# Minibinder variants against ERCC4 domain-containing protein EP364R

Target sequence: MVIQIDSREKSRAIKKIIKTFDEKGVKHPVSKLMVGDYMNYDNPRLVVDRKQNLTEVCCNVCQDHERFRRELVKANENGIKIIFLVEHGKDIETLEDVIWWENPRGAKRQRNKETGKWETVKTKAMTGRTLYKVLCTIQRKYECEFLFCEKNDTGKKIIELLDERHE

Starting binder sequence: MTAFEIIDNLMTELQDYIDQFAALYWTHEDDPDFTKDGFRALFAKLRAVFEEAQQVARDNPEISDETMEAFQKVFDQIYGILKVLV

Predicted structure:
């Protein structure tokens, strides 16, 4: 198996993935991909795009929504399926589990105007329930998938996904 | 409350409005409660936050140009959403 790694993946950030590829006998040439981060040479119509956590996903669909949309459109126009593999860790195993995600921006420290004392206040940042609805819509509209793994399992999951989904 | 604290709170409000607009951007076609008037009301609130930040900067020279550039970048992200919904 030969898995192309996109040239924009930082080699220091993916050392564990590379180690897993080496242990499994997977060749991993580095070259630019049109979309995504990982592609099996035998199936250029399926790519894996690695996301470090749900905070990154939230930023992609909110602050970076134009860039994220352009990637989804480019994949659709070229008949490429994207699997977004989110390395969130324990507690998030399926897309439905996103409902329970607590946005780190969901609370902040703020000085109370009347008392002058610091307090923790709730923000109106995107909730897990809203993010879940957004991701379900994106998954349906652009025919992509959001899948999850623990950070140490990313390399194994990439191999599994790109090998099992020969189509 | 210091000018820096006021500016920080306004930035949080602006970011929260971007999250709300982004949700509408992705899901509005499936939302039976979506209206252009509701969207305009959200945009009016967002604009007021940005205008208040500009006024705070005019009244408080210790607020840097770099800080106001960050506000402008965040505000500009809404233009893509506006093109779709308006």
């Amino acid at each position: 198996m030969v898995i192309q790694i996109d040239s924009r993946e930082k080699s220091r950030a993916i050392k564990k993935i590379i180690k897993t590829f080496d242990e499994k006998g997977v060749k991993h040439p580095v070259s630019k991909l049109m979309v995504g981060d990982y592609m099996n040479y035998d199936n250029p119509r399926l790519v894996v795009d690695r996301k470090q956590n749900l905070t990154e996903v939230c930023c992609n669909v909110c602050q970076d929504h134009e860039r994220f949309r352009r990637e989804l459109v480019k994949a659709n126009e070229n008949g490429i399926k994207i699997i977004f593999l989110v390395e969130h860790g324990k507690d998030i195993e399926t897309l439905e589990d996103v409902i329970w995600w607590e946005n780190p921006r969901g609370a902040k420290r703020q000085r109370n105007k009347e008392t002058g004392k610091w307090e923790t206040v709730k923000t109106k940042a995107m909730t897990g329930r809203t993010l879940y609805k957004v991701l379900c819509t994106i998954q349906r509209k652009y025919e992509c998938e959001f899948l999850f793994c623990e950070k140490n399992d990313t390399g194994k999951k990439i191999i599994e996904l790109l090998d099992e989904r020969h189509e | 409350m210091t000018a820096f604290e006021i500016i920080d709170n306004l930035m949080t409000e602006l970011q929260d409005y971007i999250d709300q607009f982004a949700a509408l951007y992705w899901t509005h076609e499936d939302d039976p409660d979506f209206t252009k008037d509701g969207f305009r009301a959200l945009f009016a609130k967002l604009r007021a936050v940005f205008e208040e930040a500009q006024q705070v900067a005019r009244d408080n020279p210790e607020i840097s140009d770099e800080t106001m550039e960050a506000f402008q970048k965040v505000f500009d992200q809404i233009y893509g959403i506006l093109k779709v919904l308006v």

None of these binders has been made or assayed, so every structure and outcome is a computed prediction.

## Round 1: p.Asp16His

Q: What does p.Asp16His do in the binder's first helix?

A: It is expected to hurt, and the starting design remains the incumbent, the best so far. Asp16 forms a salt bridge with target Arg105 and hydrogen bonds to the backbone of target Lys124 and Ala125. Histidine rests against target Thr123, Lys124 and Ala125 without those bonds, and binder Glu5 and Thr12 lose interactions too. A bulkier side chain that gives up the polar bonds may be a poor fit beside this loop.

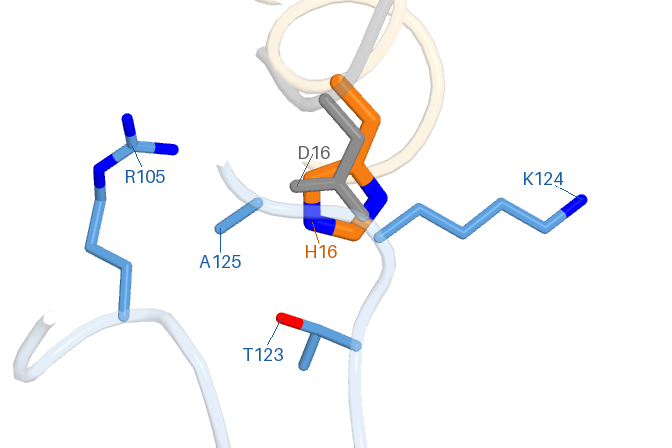
The p.Asp16His site, with the old side chain in gray, the new one in orange, and target Arg105, Thr123, Lys124 and Ala125 in blue. Dashes in these pictures mark polar contacts in a single prediction; the text follows the consensus of the predictions, so the two can differ.

## Round 2: p.Asp19Phe

Q: How does p.Asp19Phe fare, one helical turn along?

A: It is computed to be strongly unfavorable and is dropped. Asp19 pairs with target Arg105 and hydrogen bonds to the backbone of target Met126. Phenylalanine keeps the packing against target Cys62, Ala125 and Met126, but its nonpolar ring makes neither bond. Filling the space is apparently not enough.

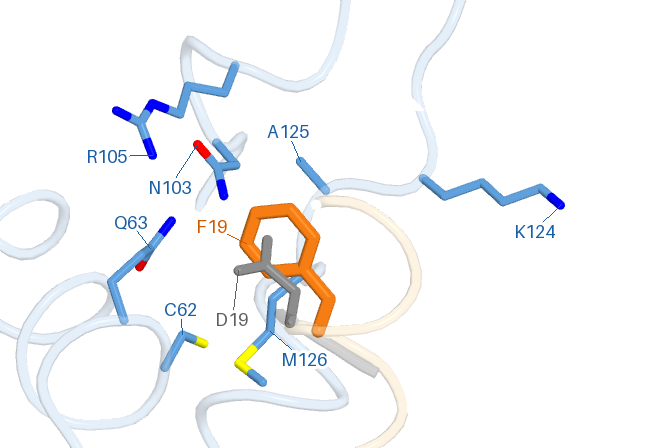
A view of p.Asp19Phe among target residues including Cys62, Arg105, Ala125 and Met126.

## Round 3: p.Met1Leu

Q: What follows from p.Met1Leu at the binder's N-terminus?

A: The mutation is predicted to be harmless but brings no clear gain, so the incumbent stays. Met1 only grazes target Arg111, whereas leucine lies against both Arg111 and Lys113. Chain ends are often mobile, which may be why the added contact counts for little.

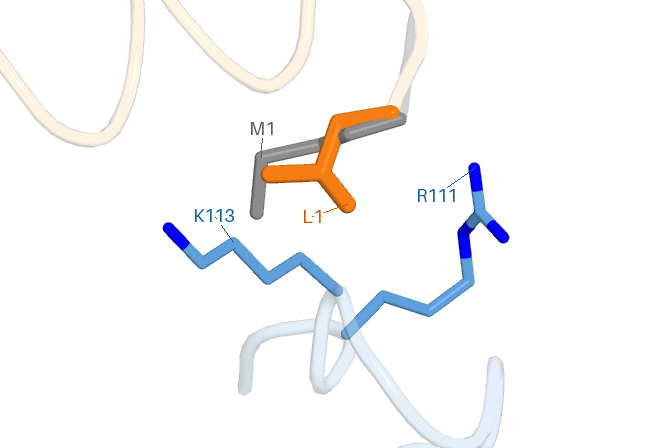
The p.Met1Leu site beside target Arg111 and Lys113.

## Round 4: p.Tyr25Asp

Q: What happens when p.Tyr25Asp trades a ring for a short acid in the first helix?

A: The variant is a far poorer predicted binder and is set aside. Tyr25 lies against target His65 and Arg69 and hydrogen bonds to the latter. The variant cannot be placed reliably on the target, so its contacts are unknown. An acid near an arginine looks attractive, but aspartate probably lacks the reach and broad surface of the ring.

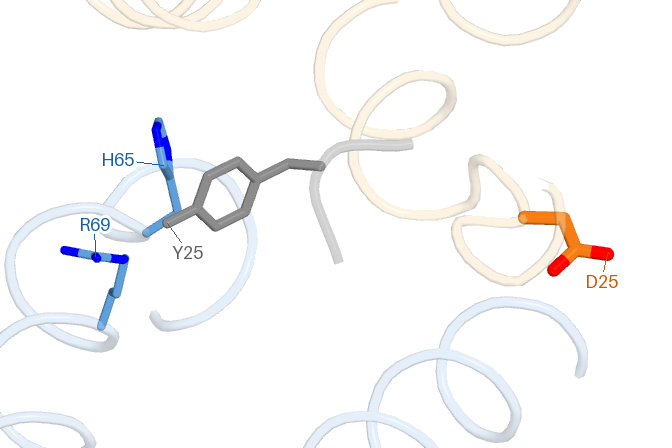
The p.Tyr25Asp variant laid onto the incumbent's pose, near target His65 and Arg69.

## Round 5: p.Asp19Asn and p.Ala23Leu

Q: How do p.Asp19Asn and p.Ala23Leu, both in the first helix, perform together?

A: The pair is expected to hurt badly, and neither is kept. Asparagine resembles aspartate in shape but has no charge. It loses the salt bridge to target Arg105 and bonds to the target backbone at Lys124 instead of Met126. Leu23 leans on target Thr130, which alanine only brushed. The lost charge is a plausible cause, though the leucine may share the blame.

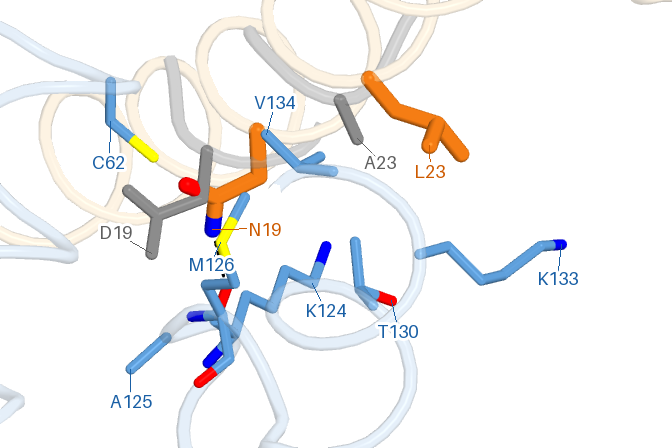
The p.Asp19Asn and p.Ala23Leu sites, with target residues including Lys124, Met126, Thr130 and Val134.

## Round 6: p.Asp19Ile

Q: What comes of placing a branched hydrophobic side chain with p.Asp19Ile?

A: It is predicted to be very harmful, leaving the incumbent in place. Isoleucine touches target Ala125 and Met126 but gives up the Arg105 salt bridge, the backbone hydrogen bond and the contact with target Cys62. As with phenylalanine, nonpolar packing seems unable to stand in for the carboxylate.

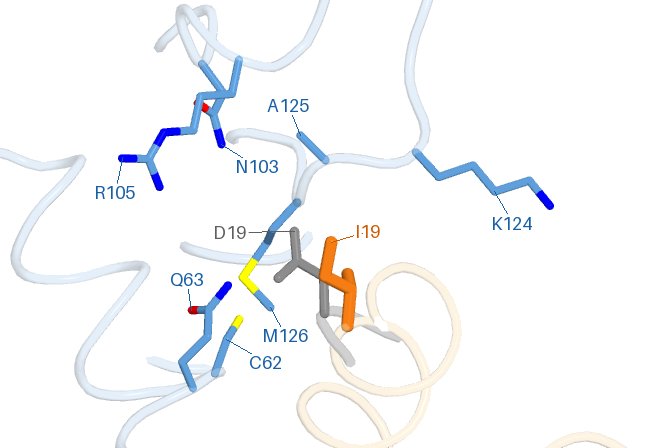
A close-up of p.Asp19Ile near target Cys62, Arg105, Ala125 and Met126.

## Round 7: p.Asp16Gly and p.Gln77Leu

Q: What is the effect of p.Asp16Gly in the first helix combined with p.Gln77Leu in the third?

A: This variant is a better predicted binder and becomes the incumbent, carrying both mutations forward. Leu77 retains glutamine's contact with target Gln63 and adds one with His65. Gly16 surrenders aspartate's polar bonds and hardly reaches the target. Elsewhere, binder Ile18 gains packing with target Cys62, and binder Thr27 with target Lys133 and Thr137, while binder Gln15 and Tyr25 lose hydrogen bonds.

The added packing may outweigh the lost bonds, and glycine may fit where histidine's bulk did not. Neither mutation is tried alone, so the credit cannot be divided.

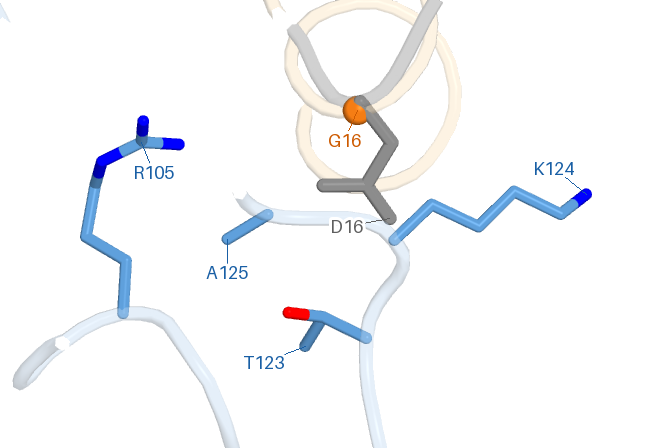
The p.Asp16Gly site facing target Arg105, Thr123, Lys124 and Ala125.

## Round 8: p.Tyr17Asp

Q: How does the new incumbent respond to p.Tyr17Asp in its first helix?

A: The change is computed to be unfavorable, so Tyr17 stays. Tyrosine makes only glancing contact with target Lys124, while aspartate forms a salt bridge with it. Meanwhile, binder Leu77 loses touch with target His65. The contacts at position 17 do not explain the result, a reminder that a new salt bridge need not improve a design.

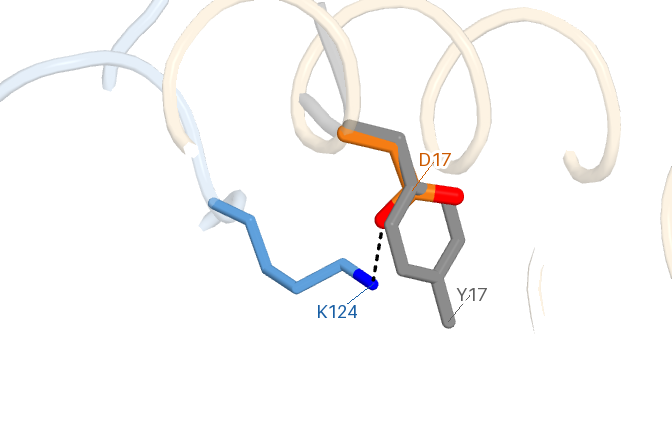
A view of p.Tyr17Asp next to target Lys124.

## Round 9: p.Asp8Pro and p.Gln15Leu

Q: Where do the first-helix mutations p.Asp8Pro and p.Gln15Leu leave the design?

A: Together they are expected to hurt, and both are discarded. Proline loses the salt bridge from Asp8 to target Lys108, and binder Thr12 also lets go of that lysine. Gln15 had scarcely met target Arg105, to which Leu15 now makes a backbone hydrogen bond. Proline lacks the amide hydrogen that a helix relies on and may distort this stretch, but its effect is not isolated.

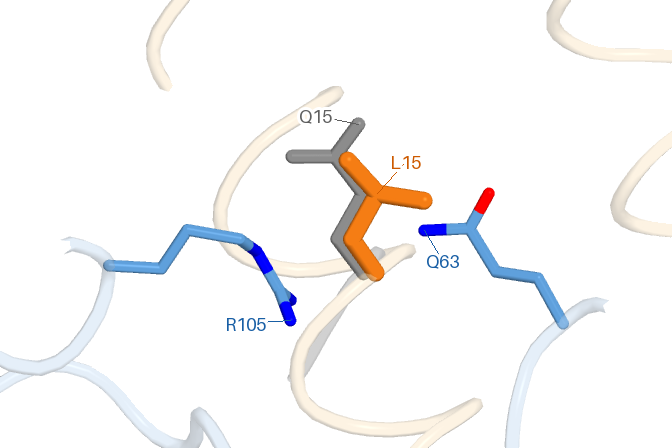
The p.Gln15Leu site with target Gln63 and Arg105.

## Round 10: p.Trp26Glu

Q: What does p.Trp26Glu do late in the first helix?

A: It yields a much poorer predicted binder and is rejected. Trp26 sits among target Val61, His65, Phe68, Arg69, Leu72, Val134, Ile138 and Tyr142, and hydrogen bonds to the Val61 backbone. No dependable pose emerges for the variant. Glutamate would probably underfill this largely hydrophobic pocket and bring a charge that is costly to bury.

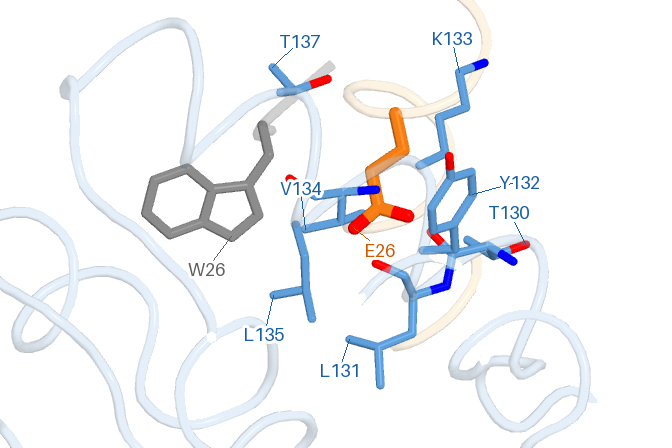
The p.Trp26Glu variant superimposed on the incumbent's pose, near target Thr130, Lys133, Val134 and Thr137.

## Round 11: p.Arg47Lys

Q: What about p.Arg47Lys in the binder's second helix?

A: It is computed to be about neutral, and the incumbent is unchanged. Neither side chain holds a lasting contact with the target. Both are long and positively charged, so the swap presumably disturbs little.

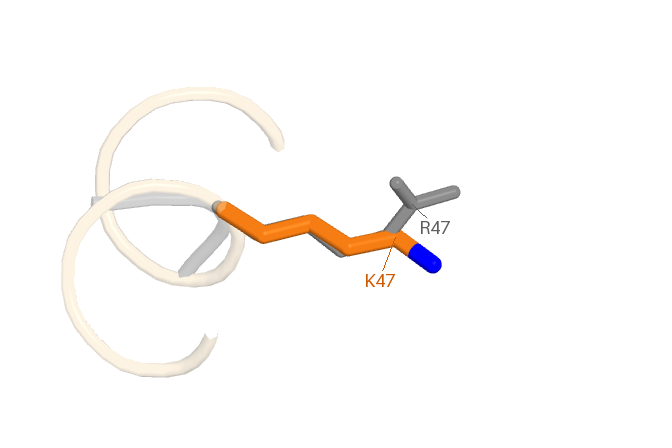
The p.Arg47Lys site, with no target residue close enough to draw.

## Round 12: p.Asp8Glu and p.Trp26Tyr

Q: How does the design fare with p.Asp8Glu and p.Trp26Tyr, an acid for an acid and an aromatic for an aromatic?

A: The combination is predicted to be very harmful and is not retained. Glu8 fails to keep the salt bridge to target Lys108. Tyr26 hydrogen bonds to target His65 and still touches Val134 and Ile138, but loses the rest of the pocket, including the bond to the Val61 backbone. The smaller ring is a likely culprit, although either mutation could contribute.

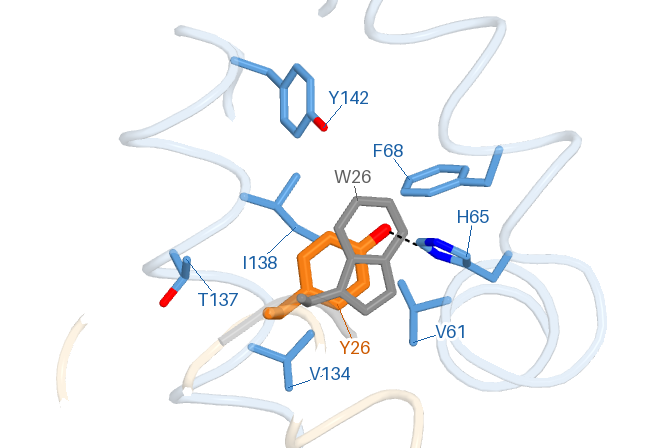
A close-up of p.Trp26Tyr among target residues including Val61, His65, Val134 and Ile138.

## Round 13: p.Asp8Trp and p.Trp26Val

Q: What if the same positions take p.Asp8Trp and p.Trp26Val?

A: This pairing is computed to be highly unfavorable, and the incumbent stands. The modelled complex is too uncertain to read new contacts from. The mutations remove both the acid that paired with target Lys108 and the ring that filled the pocket. Valine is hydrophobic but probably much too short, though its share of the loss is unknown.

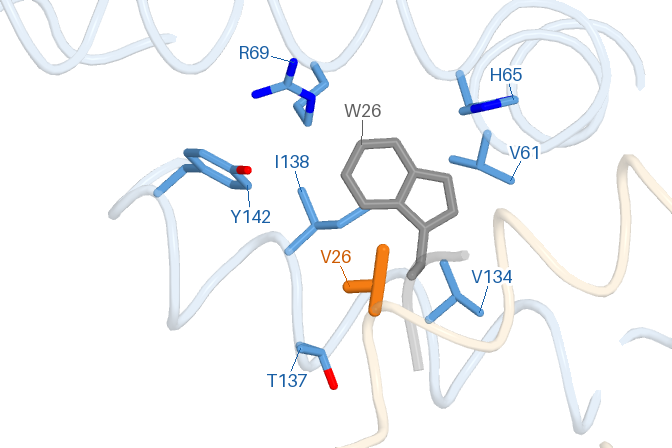
The p.Trp26Val site with target residues including Val61, His65, Arg69 and Ile138.

## Round 14: p.Asp19Ile

Q: How does p.Asp19Ile behave now that the binder carries Gly16 and Leu77?

A: Again it is expected to hurt severely and is dropped. Isoleucine keeps only packing against target Met126, losing the backbone hydrogen bond and the salt bridge to target Arg105. The same result in both backgrounds strengthens the case for aspartate here.

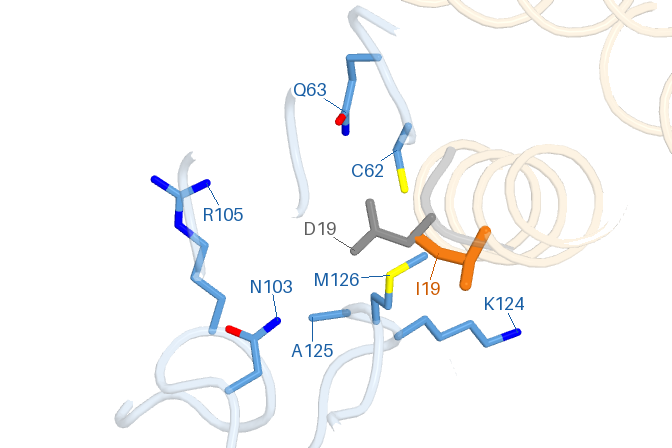
The p.Asp19Ile site in this round, beside target Cys62, Arg105, Ala125 and Met126.

## Round 15: p.Phe39Ala

Q: What results from trimming a second-helix side chain with p.Phe39Ala?

A: The mutation is predicted to be helpful, and this variant takes over as the incumbent. Neither phenylalanine nor alanine engages the target consistently, and the only interface change is that binder Thr27 loses contact with target Thr137. The contacts do not account for the gain. A shift in how the binder's helices settle together is one possibility.

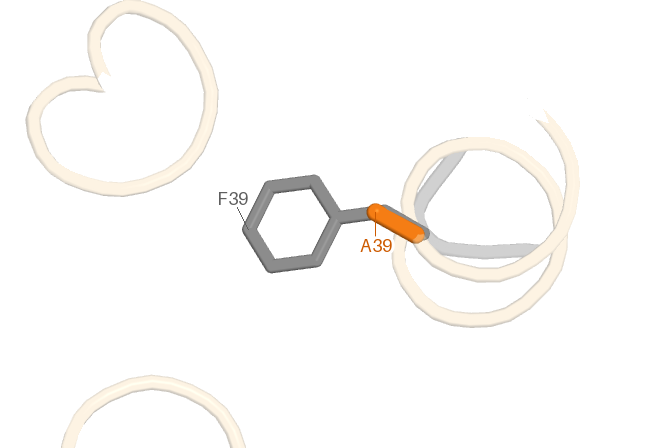
A view of p.Phe39Ala, with no target residue near enough to show.

## Round 16: p.Trp26Ser

Q: What does a small polar side chain, introduced by p.Trp26Ser, do to this incumbent?

A: The result is a far poorer predicted binder, so Trp26 is retained. The variant has no trustworthy placement on the target. Serine could hardly span the pocket between target Val61 and Tyr142, which fits the poor showing of every variant that replaces this tryptophan.

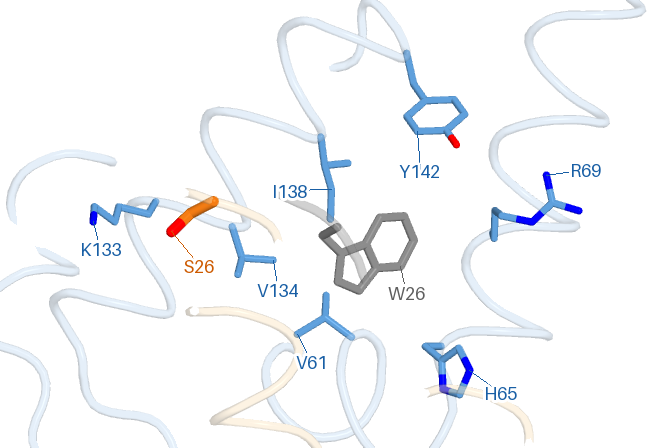
The p.Trp26Ser variant overlaid on the incumbent's pose, near target Val61, His65, Val134 and Tyr142.

## The design with p.Asp16Gly, p.Phe39Ala and p.Gln77Leu

The best design overall is the incumbent from round 15. It is a far better predicted binder than the start, and its interface is modelled with confidence.

Final binder sequence: MTAFEIIDNLMTELQGYIDQFAALYWTHEDDPDFTKDGARALFAKLRAVFEEAQQVARDNPEISDETMEAFQKVFDLIYGILKVLV

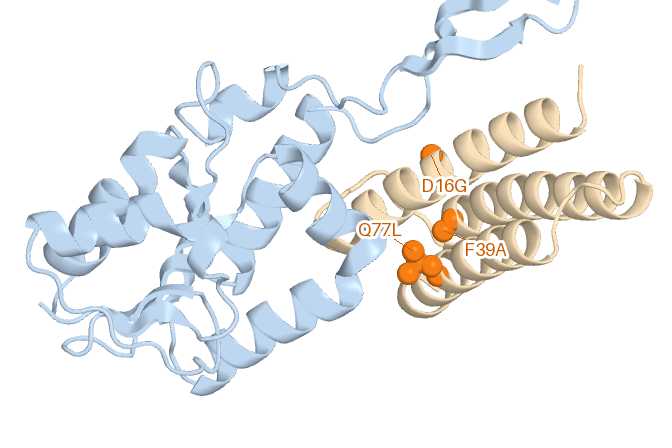
The final complex, with the target in pale blue, the binder in pale orange, and the side chains that differ from the start as orange spheres.

## What this target wants from a binder

The predictions favor an interface carried by the binder's first helix, above all at positions 19, 25 and 26. They call for tryptophan at 26, where it fills a pocket between target helices and bonds to the Val61 backbone. At 19 they favor aspartate, which engages both target Arg105 and the Met126 backbone. At 25 they favor tyrosine, lying against target His65 and Arg69, although aspartate is the only alternative tried.

Around these anchors, binder acids meet target bases: Glu5 with Arg111, Asp8 with Lys108, Glu29 with Lys141 and Asp30 with Arg140. Binder Asn9 and Thr12 add hydrogen bonds to target Lys108. Nonpolar side chains cover the middle, with binder Ile18 and Ala22 on target Cys62, and binder Leu77 and Ile81 on target His65. Gly16 and Leu77 are favored as a pair, and Ala39 is favored without any steady target contact.

The predictions argue against shrinking the aromatic anchors, removing the charge at 19, or placing histidine at 16 or aspartate at 17. Proline in the first helix is also suspect. In these models, extra contacts at the edge of the interface are no sure gain, and keeping the anchors intact comes first.